Q: What is the target?

A: It is an alpha/beta fold hydrolase from Cyanobacteriota, possibly one domain of a larger protein. The binder is a nanobody of 112 residues.

Q: These are the starting sequences.

Target: MRWLYLHGFASSPASRKAQALRQTLAPAIDLEIPDLNLGDFRNTTLSRQLAWLETHLGEEPATLIGSSLGGLVAVLLAARRPTIQNLVLLAPALDFAQRLPHLLGEESFAQWRERGERDFFHYGAKETLPLAWHFWEDACTHDPHALTRSLPMVIFHGRRDEVIPVSVSADFARWRSQTVLHCPDSDHGLLDCKPAIAAAIQSLAGGG

Nanobody: EVQLVESGGGLVQAGGSLRLSCVASGITLRKSFLAWYRQPPGNERDWVATIALDVTVYADSVKGRFTVSRDNAKNTLYLQMNSLEPEDTATYYCWDRTNRIWGQGTLVTVSS

The two are predicted to dock like this:
């Protein structure tokens, strides 16, 4: 069983939440934290991340821990690969393509389309980096409801999340019998939930 | 009562054209994230095209041949299919991603 943490938009393996989970889970669980920027944030797409992950994992069984946009990537990969055996989703951005225009505002979004690139603050690089418009076009081609098979899934989504509403996870969890949704009194970062998240991951590993 | 009803499928010779329609009721298409999918005989559903806000995106296999459009007054999504090839033979579905509703599909058969 491989264990991967999929980081969020404009983040990196240096994420404090990711590193803290890796430290807590070691040595029993060796948490891999791939850099989904793939050395080229400017030309990032969900399709490129998925293709890289498919090659990286091959046919090996895996459990994915996905944060925000990494949560959407985890769901999309599970829809494509039956060897993905469990999901742990942290405030997953399942409606990312629909929500991004609202988050940026109409004018900024239209300028992104017109100019072909838009600057975003990259939390991993700690600087502003451009992202090509093709990212959003590609994101529109991916639908998390393509995941129709049943698999164990644990979702944490803060009730006070102002980036992705908790209803996004509640709606996704509806009619999914192997899915457990936790809605703590927390925000998008879930930084105060790390012990509960680690315990859920350990339970998946031990409950085998 | 949200429904999506596809029509316009049929038998056409290679190189020909068809226009598919997807009529929505119980929702306003202007607010929806909509897609066309197709299911070739004996195969899985494949994504064909998406319309989101003012943006249209196409699968590589159909770029330049297919055009998605909508008529908000008729609450209808269209797929104009030109230069049809036998490999375009499939049941075509419209998908409202916002409301998570499939249509029943319309069969397109392209003969050589």
């Amino acid at each position: 069983m491989r264990w991967l943490y999929l980081h969020g938009f404009a983040s990196s393996p240096a994420s404090r939440k990711a590193q803290a989970l890796r430290q807590t889970l070691a040595p029993a669980i060796d948490l891999e934290i791939p850099d989904l920027n793939l050395g080229d944030f400017r030309n990032t797409t969900l399709s490129r991340q998925l293709a890289w992950l498919e090659t990286h994992l091959g046919e090996e069984p895996a459990t994915l821990i996905g944060s925000s946009l990494g949560g959407l990537v985890a769901v999309l990969l599970a829809a494509r690969r039956p060897t993905i055996q469990n999901l742990v989703l942290l405030a997953p951005a399942l409606d990312f393509a629909q929500r991004l225009p609202h988050l940026l505002g109409e004018e900024s979004f239209a300028q992104w389309r017109e100019r072909g690139e838009r600057d975003f603050f990259h939390y991993g690089a700690k600087e502003t980096l451009p992202l090509a418009w093709h990212f959003w076009e590609d994101a529109c081609t991916h639908d998390p409801h393509a995941l129709t098979r049943s698999l164990p899934m644990v979702i944490f989504h803060g009730r006070r999340d102002e980036v992705i509403p908790v209803s996004v996870s509640a709606d996704f969890a509806r009619w999914r019998s192997q899915t457990v949704l936790h809605c703590p009194d927390s925000d998008h970062g879930l930084l105060d939930c790390k012990p509960a998240i680690a315990a859920a991951i350990q339970s998946l590993a031990g409950g085998g | 009562e949200v429904q999506l009803v596809e029509s316009g499928g049929g038998l056409v010779q290679a190189g020909g054209s068809l226009r598919l329609s997807c009529v929505a009721s119980g929702i306003t298409l202007r607010k929806s994230f909509l897609a066309w999918y197709r299911q070739p005989p004996g195969n899985e559903r494949d994504w064909v095209a998406t319309i989101a806000l003012d943006v249209t995106v196409y699968a590589d296999s159909v770029k330049g041949r297919f055009t998605v459009s909508r008529d908000n007054a008729k609450n209808t999504l269209y797929l104009q299919m030109n230069s049809l090839e036998p490999e375009d033979t499939a049941t075509y579905y419209c998908w409202d991603r916002t409301n998570r509703i499939w249509g029943q599909g319309t069969l397109v058969t392209v003969s050589s």

Where is the site?

A: It is mostly helical, spanning target A97 to R113 and W133 to H145, with nonpolar side chains among polar and charged ones. Numbering is sequential along each chain, not an antibody scheme. All structures and binding changes here come from a computer model's assessment of each variant's interface, not from measurement.

Q: The nanobody's R97, in CDR3, hydrogen-bonds to the backbone of target C140 and H142 and forms a salt bridge with D143. Is R97->Y predicted to be a help, a hindrance or neither?

A: A large hindrance. The model cannot place this variant reliably. Tyrosine lacks arginine's charge and its fan of hydrogen-bond donors, which probably anchor this loop.

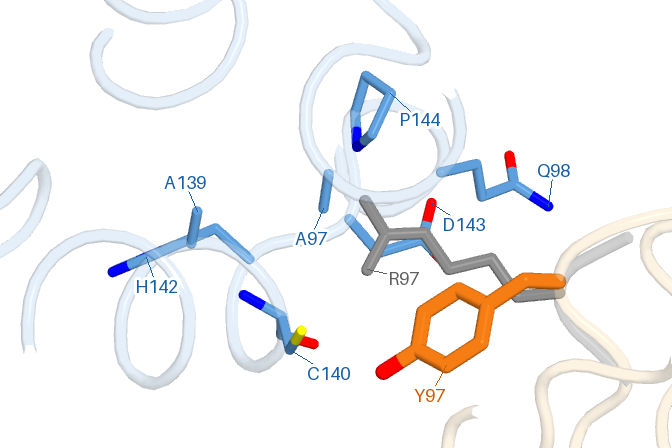
R97->Y on the earlier pose near target C140, H142 and D143, with the old side chain gray, the new one orange and target residues blue. Throughout, dashed lines are the polar contacts of just the one model drawn; the discussion ignores those that don't recur across predictions.

Q: The binder's A52, in CDR2, rests against target W136. Is A52->Q a predicted gain-of-affinity swap?

A: No, predicted affinity falls, and the pose becomes uncertain. Glutamine is longer and polar, and may not fit where a methyl group meets the tryptophan ring.

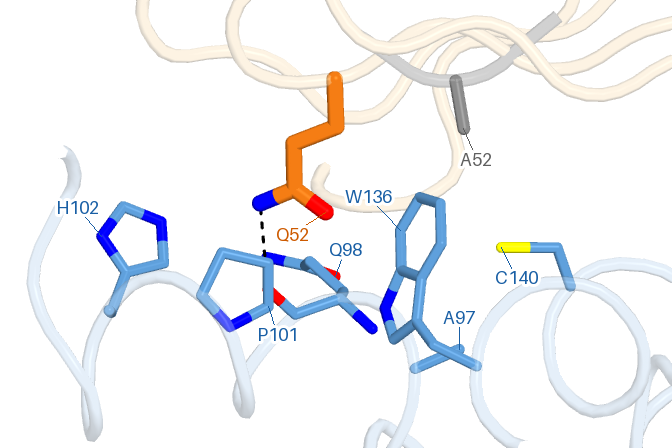
A52->Q near target P101, W136 and C140.

Q: Next door, the binder's L53 lies against target P101 and F109. Does L53->Y cost any predicted binding?

A: Yes, binding is expected to weaken. No dependable arrangement emerges, but a rigid ring with a hydroxyl may suit this nonpolar patch less well than leucine does.

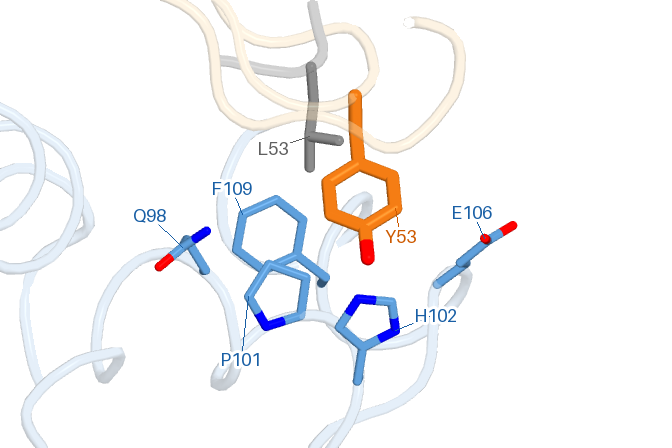
L53->Y near target P101, H102 and F109.

Q: In CDR3, the binder's R100 touches target H145 and D171. Does R100->Y give better predicted affinity than the starting design has?

A: No, poorer, and its placement is in doubt. Target D143 and D171 make this neighborhood acidic, so a positive side chain plausibly suits it better.

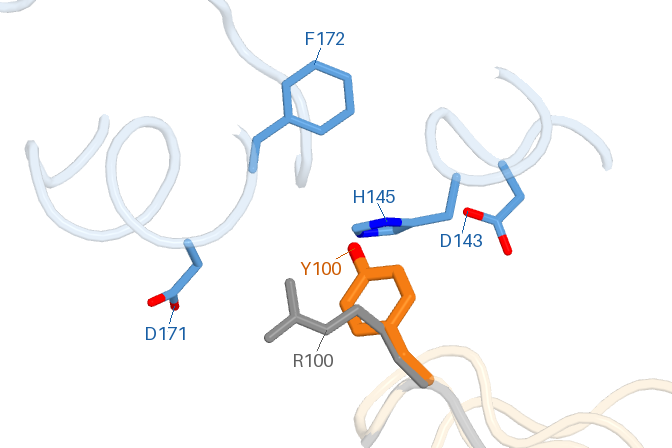
R100->Y laid onto the earlier pose near target D143, H145 and D171.

Q: The binder's D54, in CDR2, makes a hydrogen bond through its backbone to target R113. What is the model's verdict on D54->S?

A: A hindrance, with no trustworthy pose. Serine has the same backbone atoms, so that contact does not explain the result. Aspartate may help shape the CDR2 turn or attract R113 from a distance.

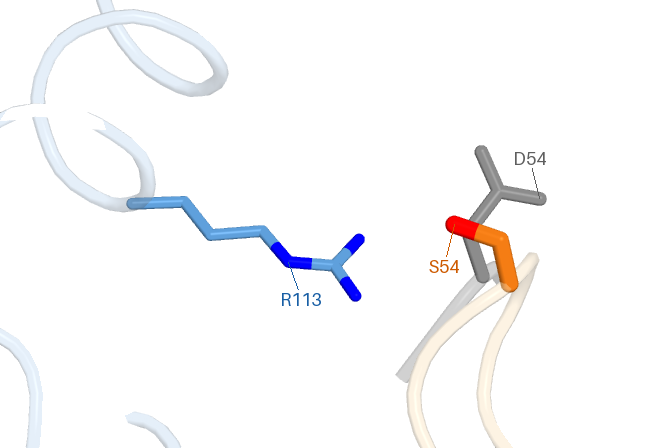
D54->S laid onto the earlier pose near target R113.

Q: Back to the binder's R97, which holds target C140, H142 and D143. Is R97->S expected to raise affinity?

A: No, predicted affinity drops steeply, and the model finds no convincing complex. Serine can donate a hydrogen bond, but it is uncharged and probably too short to reach arginine's partners.

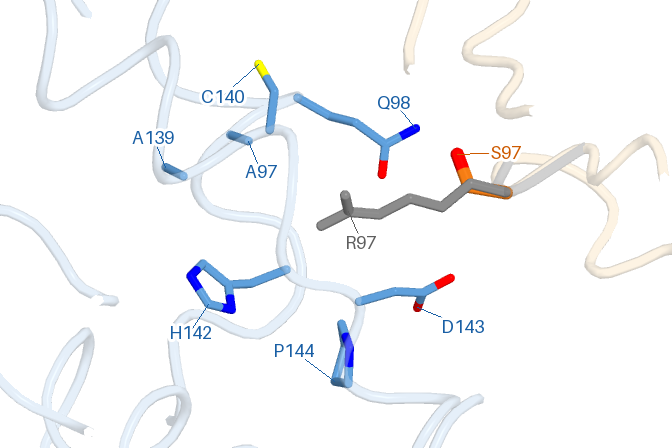
R97->S laid onto the earlier pose near target C140, H142 and D143.

Q: Does D54->I, at the binder position whose backbone bonds to target R113, cost anything in the model?

A: Yes, much of the predicted binding is lost, more than with serine, and the pose is unreliable. Both swaps remove the charge. Isoleucine also branches right beside the backbone, which could strain a turn.

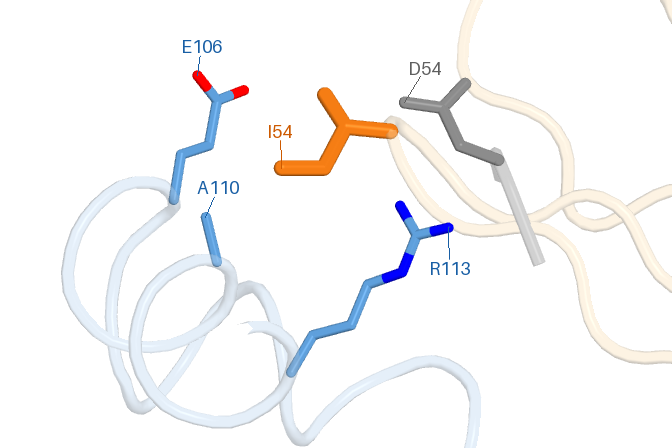
D54->I near target E106, A110 and R113.

Q: The binder's F33, in CDR1, contacts target A97, Q98, W136 and C140. Does F33->L give better predicted affinity than the start?

A: Yes, far better, and this variant becomes the current lead. L33 keeps only A97 and Q98, and the nanobody shifts. Binder R30 gains a salt bridge with target E106, which binder L53 now touches too, though binder D54 comes close to that like charge. Binder W47 and V57 leave target T141, and binder V55 leaves W136. The smaller side chain probably lets the whole face settle into a better position.

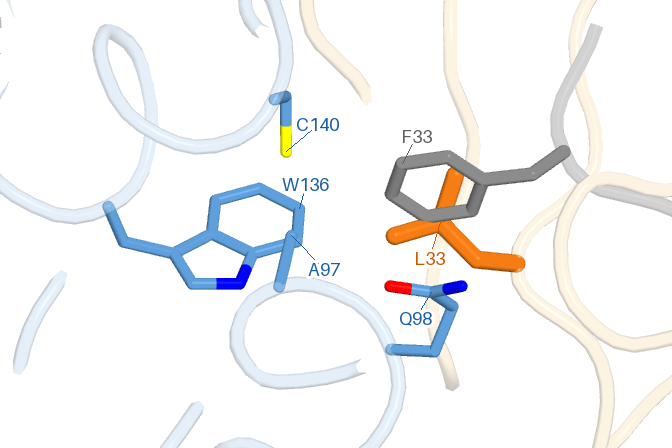
F33->L near target A97, Q98, W136 and C140.

Q: With L33 carried forward, the binder's A52 touches target F109 as well as W136. Is A52->Q a predicted help or hindrance here?

A: A severe hindrance, leaving the docking uncertain. Glutamine fares badly in both backgrounds, which suggests that the space against these aromatic side chains takes only something small.

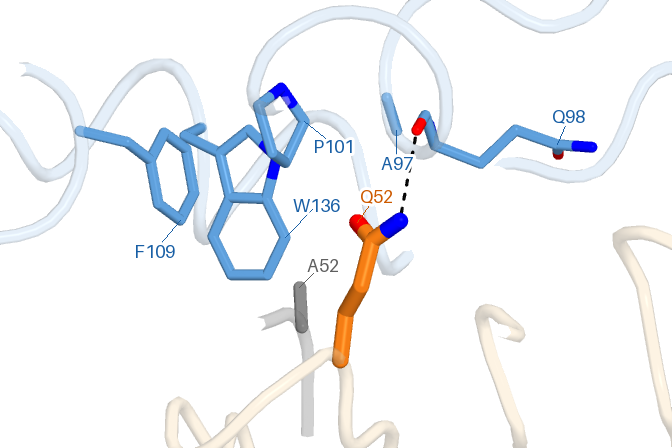
A52->Q near target P101, F109 and W136.

Q: The binder's L33 sits against target A97 and Q98. Does L33->I improve computed affinity?

A: No, it reduces it sharply, and no reliable pose is found. The two residues are the same size, but isoleucine branches closer to the backbone. Taken with phenylalanine, this suggests that shape matters here as well as bulk.

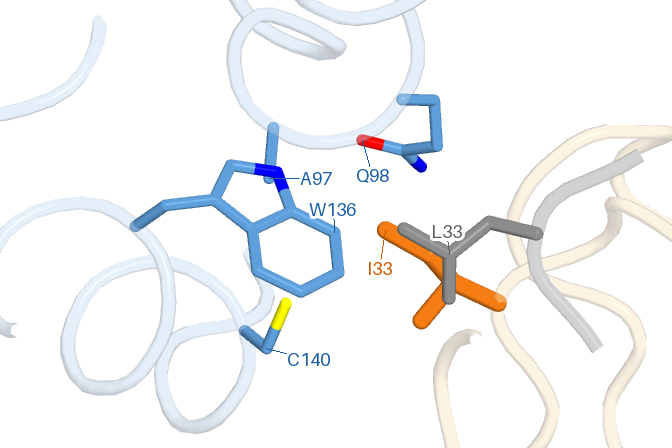
L33->I near target A97, Q98 and W136.

Q: In the current lead, the binder's R100 forms a salt bridge with target D143 and touches H145. Is there a predicted cost to R100->E?

A: Yes, a heavy one, and the model cannot settle on a placement. Reversing the charge likely turns attraction to D143 into repulsion.

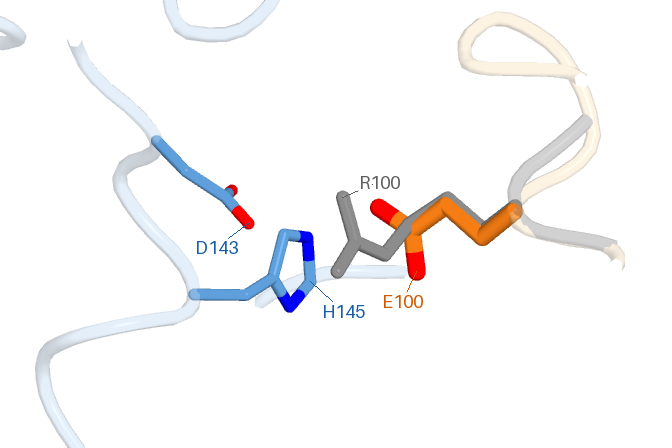
R100->E laid onto the earlier pose near target D143 and H145.

Q: The binder's V57, in CDR2, touches only target E137. Is V57->I expected to bind better than the current lead?

A: Yes, much better, so the current lead now carries both L33 and I57. I57 keeps E137 and reaches target W133 and W136, while binder L33 gains contact with W136. The extra carbon seems to fill space against the tryptophans, burying more nonpolar surface while keeping valine's branching.

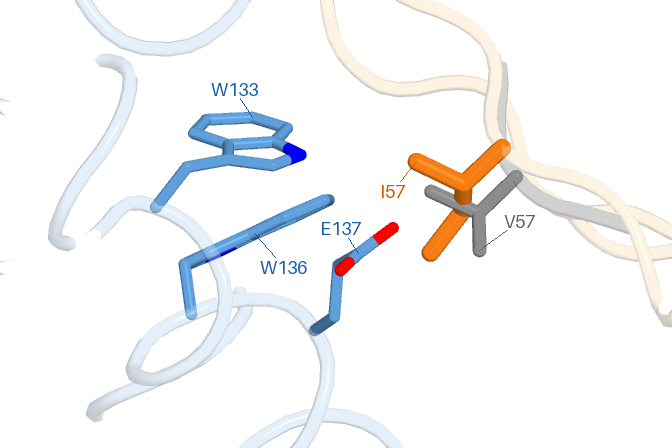
V57->I near target W133, W136 and E137.

Q: The binder's V55, also in CDR2, nestles among target F109, A110, R113 and W133. How does the model judge V55->I?

A: As a large hindrance. I55 touches the same residues, but binder A52 loses target F109. Valine probably fills this spot already, so the extra carbon may nudge the loop away. The same swap can suit one position and crowd another close by.

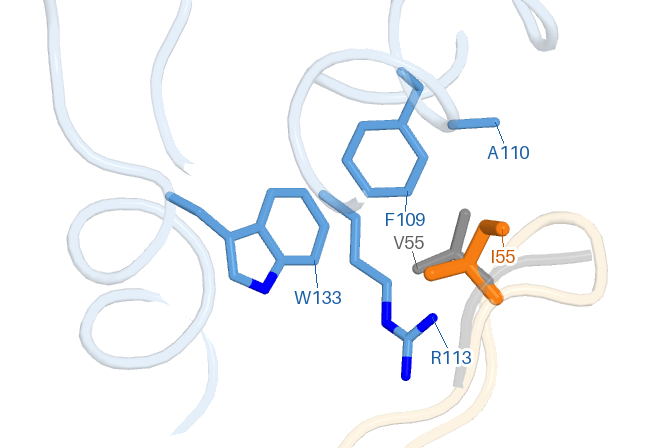
V55->I near target F109, A110, R113 and W133.

Q: The binder's K31, in CDR1, hydrogen-bonds through its backbone to target H102. Is K31->G a predicted gain in affinity?

A: No, computed affinity is about unchanged, and the current lead keeps K31. Glycine preserves the backbone bond, although binder L33 loses target W136 and binder A52 loses F109. The lysine side chain appears to contribute little.

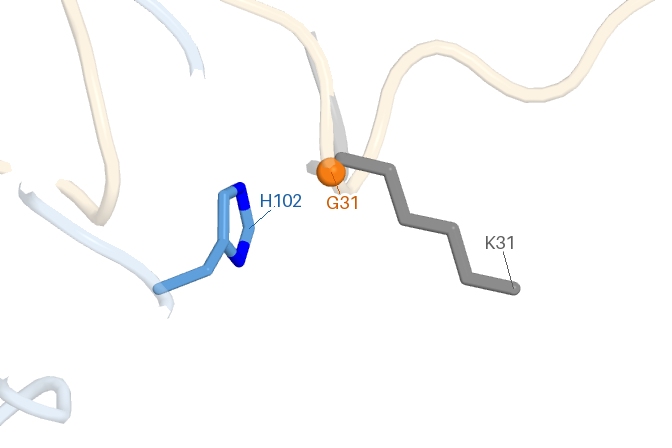
K31->G near target H102.

Q: The binder's L53 now lies against target P101, H102 and E106. Does L53->D cost any modelled binding?

A: Yes, a great deal, and the resulting pose cannot be trusted. Aspartate gives up nonpolar contact and would put a negative charge near E106. With tyrosine also poorer earlier, the position seems to prefer a medium-sized aliphatic residue.

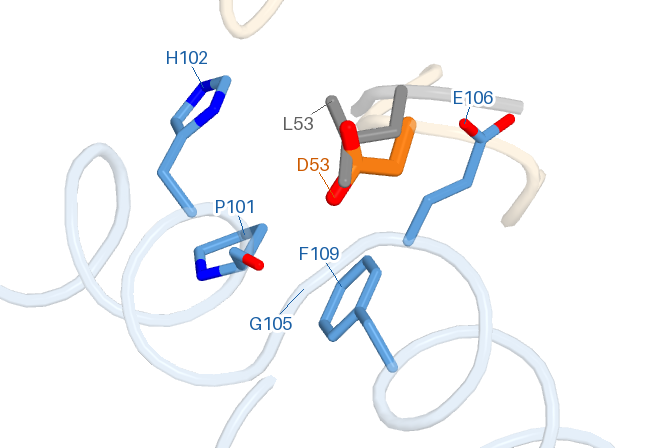
L53->D laid onto the earlier pose near target P101, H102 and E106.

Q: With the binder's R100 paired with target D143 and touching H145, does R100->Y give better predicted affinity than the current lead?

A: No, poorer. Y100 still touches H145, but the salt bridge is gone, and a new bond from the backbone of binder R97 to target Q98 does not compensate. A neutral residue here costs less than the negative one did, consistent with a preference for positive charge.

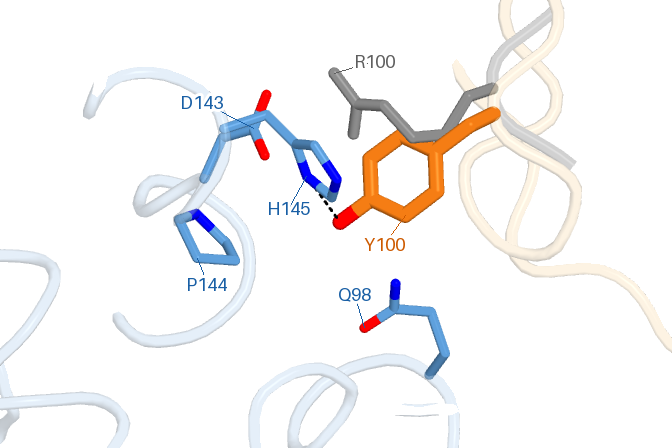
R100->Y near target D143, P144 and H145.

Q: The binder's R97 now leans on target Q98 and C140 and hydrogen-bonds to the backbone of C140 and H142. Is R97->K predicted to help, hinder or do neither?

A: It hinders greatly. K97 keeps the Q98 contact and the H142 bond, and its backbone bonds to Q98. But it loses C140, and binder R100 loses its salt bridge with target D143. Charge alone seems insufficient: arginine's broad guanidinium group can span backbone oxygens in a way that lysine's amine does not reproduce here.

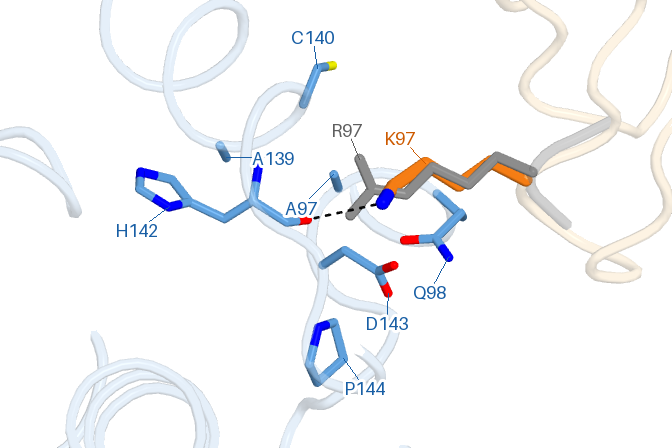
R97->K near target Q98, C140, H142 and D143.

Q: In the same current lead, with the binder's R97 against target Q98, C140 and H142, is R97->S expected to improve affinity?

A: No, predicted affinity falls far, and no credible pose remains. As in the starting design, serine probably cannot reach the target's backbone.

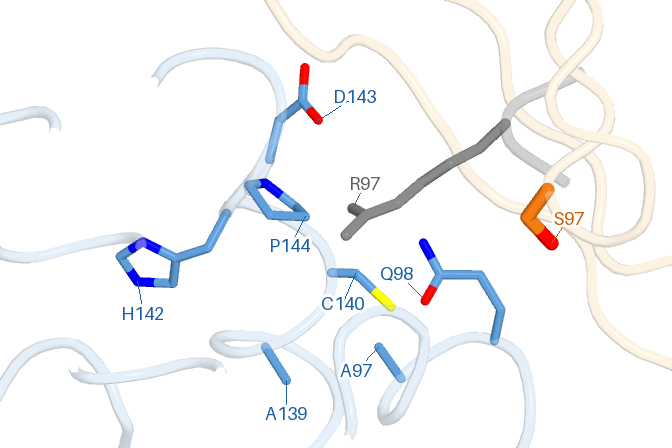
R97->S near target Q98, C140 and H142.

Q: Which design comes out best overall?

A: The one carrying F33->L and V57->I. It is predicted to bind far better than the start, and the model is confident of its interface.

Final nanobody: EVQLVESGGGLVQAGGSLRLSCVASGITLRKSLLAWYRQPPGNERDWVATIALDVTIYADSVKGRFTVSRDNAKNTLYLQMNSLEPEDTATYYCWDRTNRIWGQGTLVTVSS

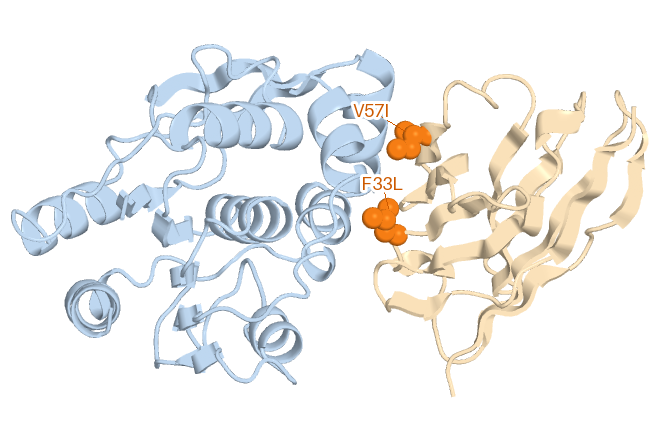
The final complex, with the target pale blue, the binder pale orange and the side chains that differ from the start as orange spheres.

Q: What does this target want from a binder?

A: The predictions favor closely fitted nonpolar side chains against the helices. That means leucine at binder position 33 against target A97, Q98 and W136, and isoleucine at 57 against W133, W136 and E137. Between them, alanine at 52 meets target F109 and W136, leucine at 53 meets P101, H102 and E106, and valine at 55 sits among F109, A110, R113 and W133.

In CDR3 they favor arginine at 97, for the backbone of target C140 and H142, and a positive side chain at 100, where arginine pairs with target D143. Binder position 31 works through its backbone and tolerates glycine. Aspartate at 54 beats serine and isoleucine, but only the starting pose tests that, and it now lies near the like charge of target E106.

The predictions argue against extra bulk at binder positions 52 and 55, phenylalanine or isoleucine at 33, tyrosine or aspartate at 53, and loss of the positive charge at 100. At 97 they argue against every replacement tried, even lysine.